Q: The target is a DUF192 domain-containing protein from Rhodobacterales.

Target sequence: MPAGLVADPQDPSGKFTTATEIKPIMDATKGSWIAVREFNGQDLLYVTHLWSWRCGLAAMAISINDEPMQNWPLPPCHMKYATPNAILEEDGLPYLTLRLGAVETVVIQVVFDDLTTDAVEFKRGDVLIP

Starting minibinder sequence: MESPKEAFKIILQIAQRVYTGDEDEIAEVIREIARLLEEHFGEEAAEEFKEKLKEYGIEALFEILVKVVLEKIKQ

Folding the sequences together gives this model.
Amino acid sequence: MPAGLVADPQDPSGKFTTATEIKPIMDATKGSWIAVREFNGQDLLYVTHLWSWRCGLAAMAISINDEPMQNWPLPPCHMKYATPNAILEEDGLPYLTLRLGAVETVVIQVVFDDLTTDAVEFKRGDVLIP
Amino acid sequence: MESPKEAFKIILQIAQRVYTGDEDEIAEVIREIARLLEEHFGEEAAEEFKEKLKEYGIEALFEILVKVVLEKIKQ
């Protein structure tokens, strides 16, 4: 939920906590922002890559199958850790579960913590993994 | 033969499975990532991956992968 966003300081920490640090990574890996897996008779829609860089993001949103964009709350950045972007058990699951075959198209929007934005659209076949 | 960029995309896709896998699947994923790193980015990359994984834990998998690989793609 991007409400009243304020840009974060952009002093690089070397720990991937700023838009400046994560933009080259996000740009280079845009085809892997999400993944879809058929598992135990269900679709799993992973956002693990996005969460793994969340310390430089202010917000993320998703649309599945042309439904209205919905904010997906990011778990907290763990600034006290050597790797602040680590995904801990307390952060929750970095994926959604849907009925098998349900995911046909996905649009992802991100807001970086310098308040710039980017977006990408995928079809199922672009991101389906074994 | 896949480009280094495409190989890294495949590695990142496979890495997603650690968040739904049991210990056996997680171990299989880590072995496959190490194999792909060695094949496409060299033995040093695979060794660095294993060392960083031991140091930081599976919780930091994606940061480790980027640290090991992205510098090599730029070069």

A: All structures and binding outcomes discussed here are computed predictions, not measurements.

Q: What do p.Gln16Phe in the binder's first helix and p.Thr20Trp in the following loop do?

A: Together they are predicted to impair binding. Binder Gln16 hydrogen-bonds to target Thr48, and binder Thr20 to target Arg37 and Tyr46. The aromatic replacements touch those residues without the hydrogen bonds, and both reach target Ile129. They may be too bulky here. The starting design remains the current lead.

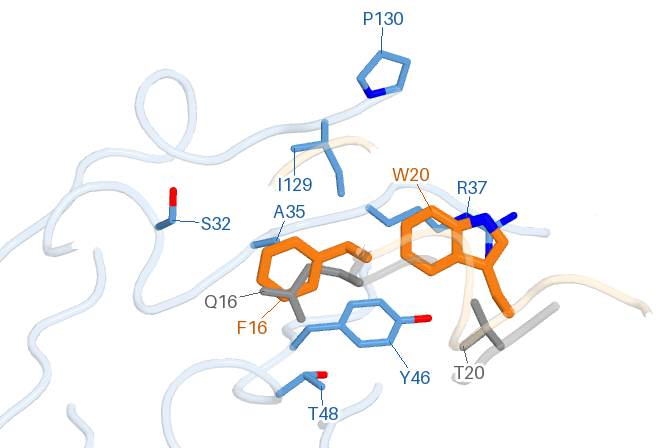
Substitutions p.Gln16Phe and p.Thr20Trp near target Arg37, Tyr46 and Thr48, with old side chains gray, new ones orange and target residues blue. Throughout, dashed lines are the polar contacts of just the one model drawn; the description keeps to bonds found in a majority of the models.

Q: What about p.Glu25Arg in helix 2 with p.Glu63Lys in helix 4?

A: This variant is expected to be a weaker binder. In the current lead, Glu25 forms a salt bridge with target Arg37, and Glu63 rests against target Phe16, Trp53 and Thr83. Reversing both charges could disturb either site, but the variant cannot be placed reliably, so its contacts are unknown.

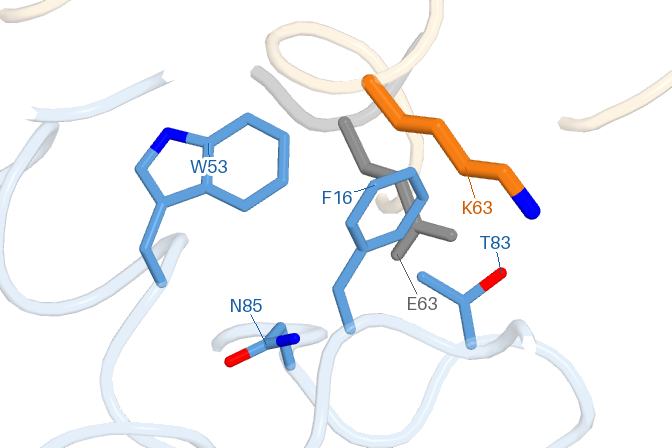
Substitution p.Glu63Lys beside target Phe16, Trp53 and Thr83.

Q: How do p.Leu12Gln in helix 1 and p.Glu59Trp in the loop before helix 4 fare?

A: They are predicted to impair binding greatly. Binder Leu12 lies against target Thr29, Ser32 and His49, while binder Glu59 touches target Leu88 and hydrogen-bonds to Ile87, backbone to backbone. Added polarity at one site or bulk at the other may be responsible, but there is no dependable model of the new complex.

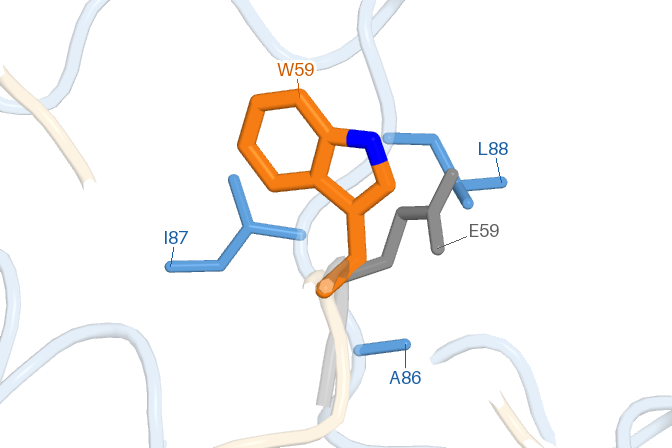
Substitution p.Glu59Trp with target Ala86, Ile87 and Leu88.

Q: Does p.Glu63Asp alone, which keeps the charge, make a difference?

A: Yes, it is expected to give a weaker binder. Aspartate is one carbon shorter and only grazes target Phe16, Trp53 and Thr83, where glutamate sits closely. Binder Leu70 also loses contact with target Ile25. Reach appears to matter at position 63.

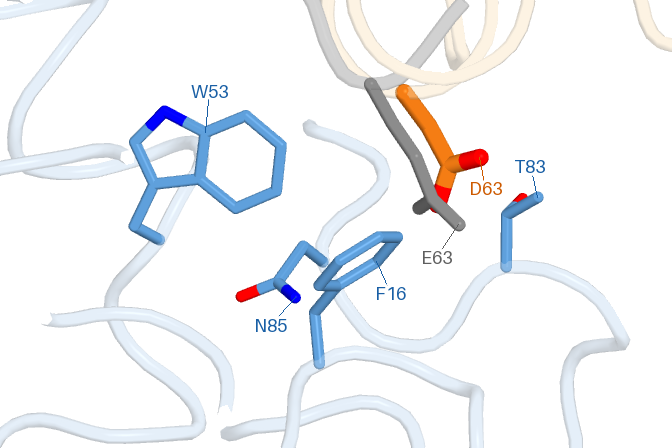
Substitution p.Glu63Asp near target Phe16, Trp53 and Thr83.

Q: And p.Arg17Ser in helix 1 with p.Phe62Tyr in helix 4?

A: Predicted binding is about the same, so the current lead stays. Serine removes a positive charge beside target Arg37 while touching both Arg37 and Tyr46. Tyrosine meets target Thr48, His49 and Ser52, just as phenylalanine does. Relieving the apparent repulsion brings no net gain in this pairing.

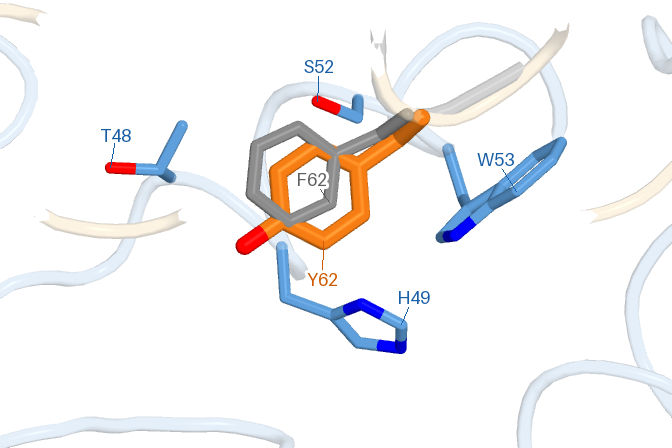
Substitution p.Phe62Tyr with target Thr48, His49 and Ser52.

Q: What happens with p.Gln16Asn by itself?

A: It is predicted to improve binding greatly, and this design becomes the current lead. Asparagine keeps the hydrogen bond to target Thr48 and the contact with Tyr46, but leaves Ala35. Binder Leu12 also parts from target Thr29. The shorter amide may make the same bond with a more comfortable fit, though the contacts alone do not explain so large a gain.

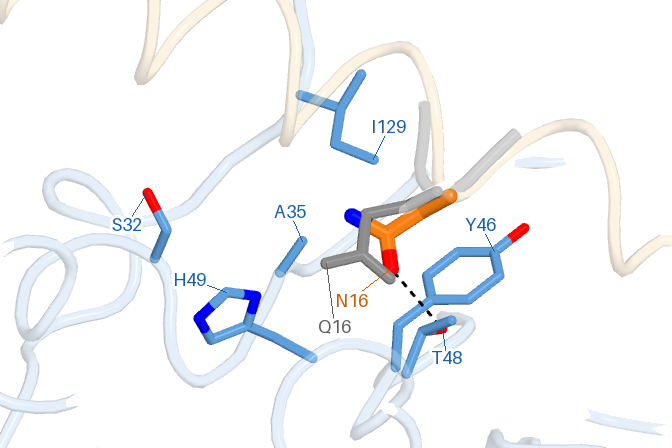
Substitution p.Gln16Asn among target Ala35, Tyr46 and Thr48.

Q: With Asn16 in place, what comes of p.Glu63Lys and p.Lys74Asn, both in helix 4?

A: A much weaker binder is expected. In the current lead, Lys74 has no lasting target contact, whereas Glu63 meets target Phe16, Trp53 and Thr83. That makes the charge reversal the likelier cause, although it is not isolated and the variant's position on the target is uncertain.

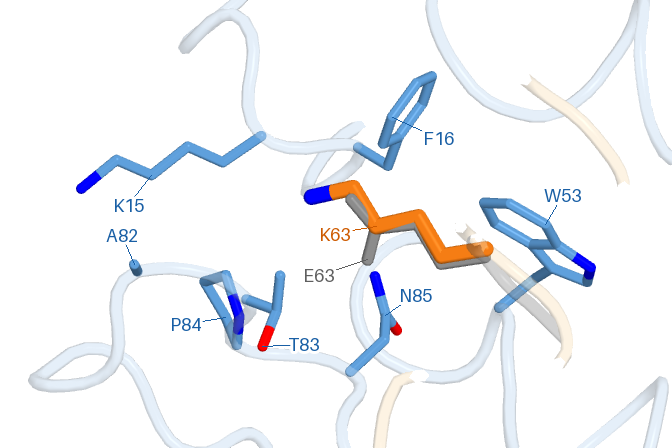
Substitution p.Glu63Lys, overlaid on the earlier design's pose, near target Phe16, Trp53 and Thr83.

Q: How about p.Ile10Leu in helix 1 with p.Thr20Pro in the loop after it?

A: This design is expected to be a stronger binder and takes over as the current lead. Binder Leu10 reaches target Pro130, where isoleucine has no regular partner. Proline gives up threonine's hydrogen bonds to target Arg37 and Tyr46, keeps Phe39 and trades Leu44 for Tyr95. New hydrogen bonds involving backbone link binder Asn16 and Tyr19 to target Tyr46, and binder Arg17 to target Pro130. Proline's rigid ring may settle the loop, but either substitution could supply the gain.

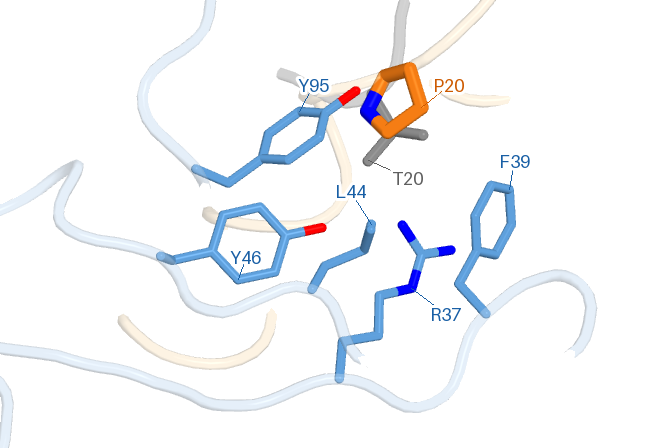
Substitution p.Thr20Pro beside target Phe39, Tyr46 and Tyr95.

Q: What is the effect of p.Asp24Glu in helix 2 and p.Glu63Gln?

A: The pair is predicted to impair binding. Position 24 makes no persistent contact either way. Binder Gln63 keeps target Phe16 and Trp53 and hydrogen-bonds to the Ser52 backbone, but leaves Thr83. Although helix 1 gains some contacts, binder Asn16 loses its hydrogen bonds to target Tyr46 and Thr48, suggesting an unfavorable shift across the interface.

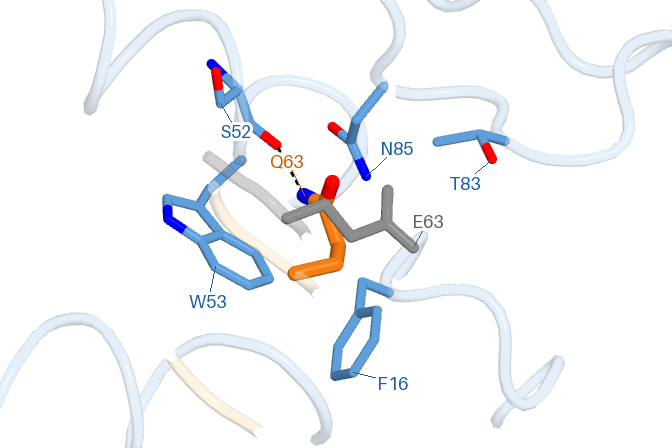
Substitution p.Glu63Gln with target Phe16, Ser52 and Trp53.

Q: And the loop substitution p.Tyr19Glu with p.Tyr56Phe in helix 3?

A: They are expected to make a weaker binder. Binder Tyr19 lies against target Thr48, Pro94 and Tyr95, with a backbone hydrogen bond to Tyr46. Glutamate instead touches target Leu93 and hydrogen-bonds to Tyr95. Without its hydroxyl, binder residue 56 loses target Thr83. Binder Asn16 again loses its hydrogen bonds, which may contribute.

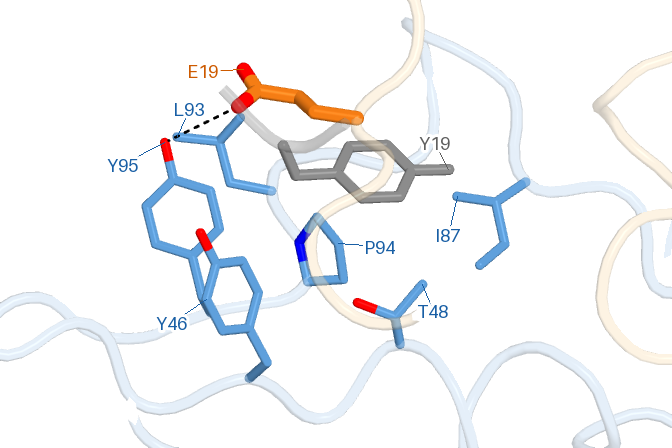
Substitution p.Tyr19Glu near target Tyr46, Leu93, Pro94 and Tyr95.

Q: What do p.Glu2Leu, near the binder's N-terminus, and p.Gly21Ala, in the loop after helix 1, do?

A: They are predicted to improve binding, and both join the current lead. Neither position consistently touches the target before or after, so contacts do not explain this. Alanine might restrain the loop, but that is conjecture.

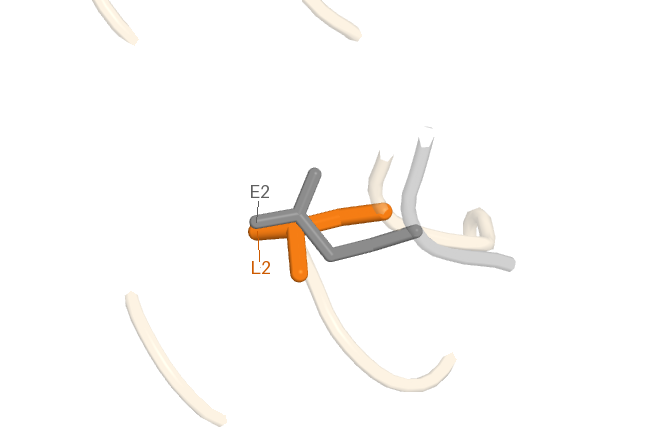
Substitution p.Glu2Leu, with no target residue near enough to be drawn.

Q: How does the trial of p.Leu12Phe and p.Phe62Ile turn out?

A: The result is expected to be a weaker binder. Binder Phe12 keeps target Ser32 and adds His49, while binder Ile62 keeps target Thr48, His49 and Ser52 and adds Trp53. These contacts offer no clear reason for the decline; the new shapes may simply fit less well.

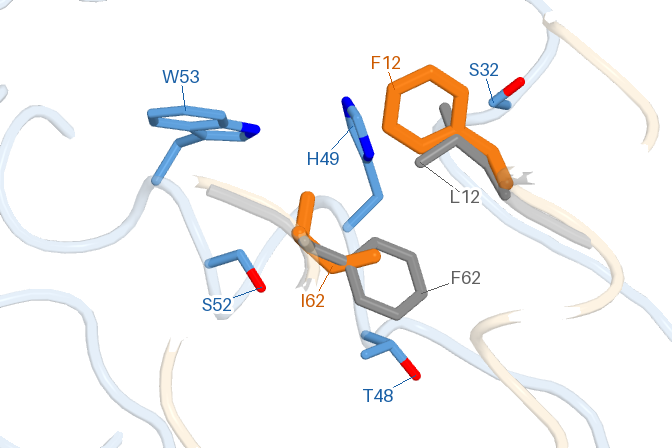
Substitutions p.Leu12Phe and p.Phe62Ile around target Ser32, His49 and Trp53.

Q: What about p.Tyr19Met and p.Ala60Asn, both in loops?

A: Predicted binding is essentially unchanged, and neither is kept. Methionine leaves target Thr48 but preserves contact with Pro94 and Tyr95 and the backbone hydrogen bond to Tyr46, so a hydrophobic chain may stand in for the ring. Binder Asn60 hydrogen-bonds to target Thr83, which alanine only touches, and reaches Ala86. Meanwhile binder Glu63 loses target Thr83, so gains and losses may cancel.

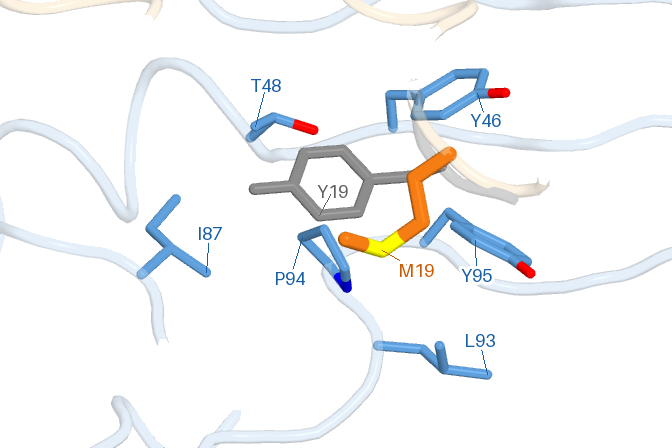
Substitution p.Tyr19Met beside target Tyr46, Pro94 and Tyr95.

Q: What follows from p.Asn16Val with p.Glu59Val?

A: They are predicted to impair binding severely. Binder Val16 still touches target Tyr46 but lacks asparagine's hydrogen bonds to Tyr46 and Thr48. Binder Val59 retains the backbone bond to target Ile87 and the contact with Leu88. Binder Leu10 and Leu12 also lose their target contacts. The missing amide is the likelier cause, though the substitutions come together.

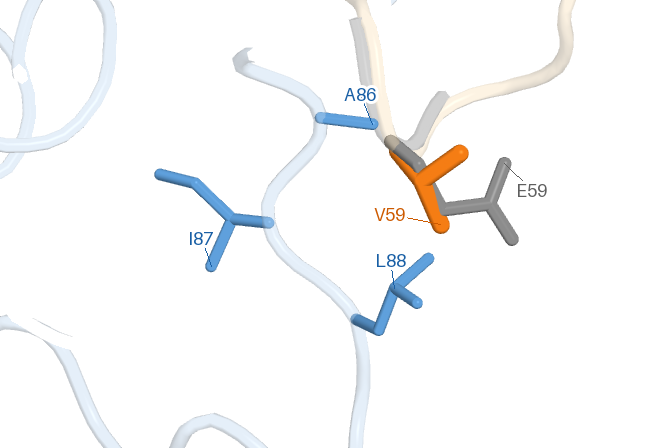
Substitution p.Glu59Val alongside target Ala86, Ile87 and Leu88.

Q: And p.Arg17Asp in helix 1 with p.Val66Glu in helix 4?

A: This is expected to be a far weaker binder. Aspartate forms a salt bridge with target Arg37 but lacks arginine's hydrogen bond to the target's Pro130 backbone. Binder Val66 nestles against target Ile25 and Trp53, whereas glutamate keeps only Trp53, and binder Glu63 loses target Phe16. Placing a charge on that hydrophobic patch plausibly costs more than the salt bridge returns.

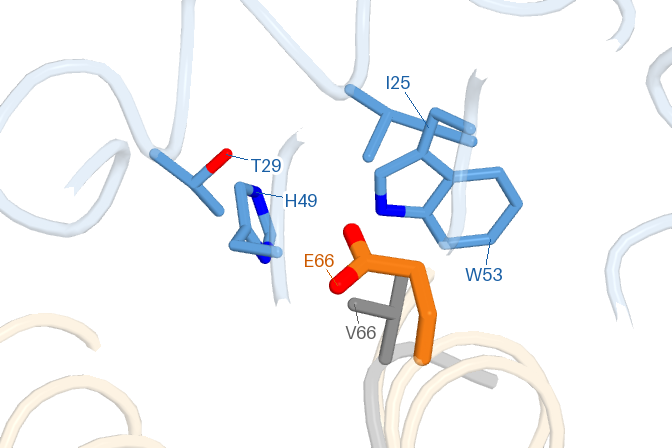
Substitution p.Val66Glu near target Ile25 and Trp53.

Q: How do p.Asn16His and p.Tyr56Arg compare with the current lead?

A: They are predicted to impair binding sharply. Histidine keeps the hydrogen bonds to target Tyr46 and Thr48 and adds Ala35, while arginine only brushes tyrosine's partner, target Thr83. Binder Leu12, Phe62 and Glu63 lose target Ser32, Ser52 and Thr83, respectively. The larger ring at position 16 may push the surfaces apart, but arginine could also be responsible.

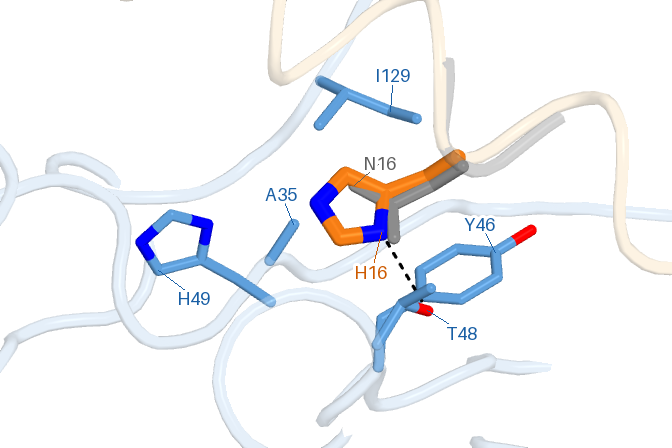
Substitution p.Asn16His among target Ala35, Tyr46 and Thr48.

Q: What about p.Arg17Lys with p.Val66Ser?

A: Binding is expected to stay about level, so the current lead stands. Lysine still touches target Arg37 but drops the hydrogen bond to Pro130. Serine keeps target Trp53 and loses Ile25, as glutamate does. This suggests that the trouble with glutamate at position 66 is its charge or size more than the lost contact.

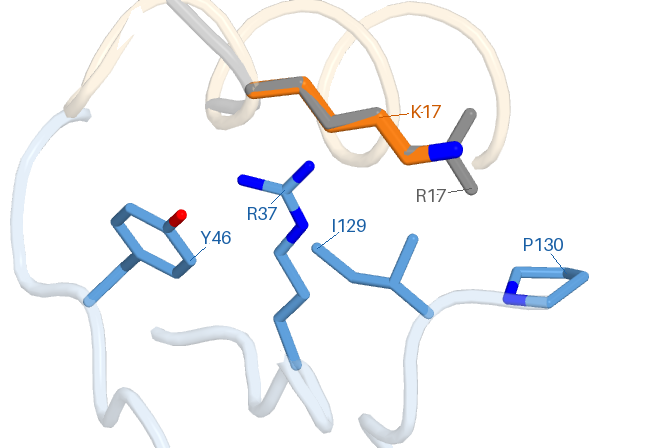
Substitution p.Arg17Lys with target Arg37 and Pro130.

Q: Which design is best overall?

A: It is the one carrying p.Glu2Leu, p.Ile10Leu, p.Gln16Asn, p.Thr20Pro and p.Gly21Ala. It is expected to be a much stronger binder than the starting design, and its interface is modelled with confidence.

Final sequence: MLSPKEAFKLILQIANRVYPADEDEIAEVIREIARLLEEHFGEEAAEEFKEKLKEYGIEALFEILVKVVLEKIKQ

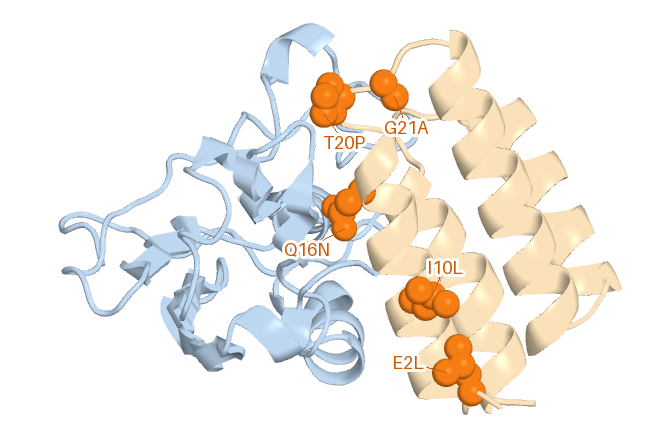
The whole final complex, with the target pale blue, the binder pale orange and side chains that differ from the start as orange spheres.

Q: What does this target want from a binder?

A: Most clearly, the predictions favor a short amide, asparagine, at binder position 16, hydrogen-bonding to target Thr48 and Tyr46. Nearby they favor tyrosine or methionine at 19 against target Pro94 and Tyr95, and Pro20 against target Phe39 and Tyr95, paired with Leu10 against target Pro130. Binder Leu2 and Ala21 help as a pair without steady contact.

Across the rest of the interface, they favor keeping binder Glu63 against target Phe16, Trp53 and Thr83, an aromatic ring at 62 by target His49, a small uncharged residue at 66 by target Trp53, and the backbone of 59 paired with target Ile87. Position 17 appears tolerant of serine or lysine.

They argue against shortening Glu63 and, on the less certain evidence of paired substitutions, against neutralizing or reversing its charge. The same caution applies to rings or valine at 16, tryptophan at 20, glutamate at 19 or 66, and replacing binder Leu12 or Glu59. Extra contacts alone do not reliably improve predicted binding.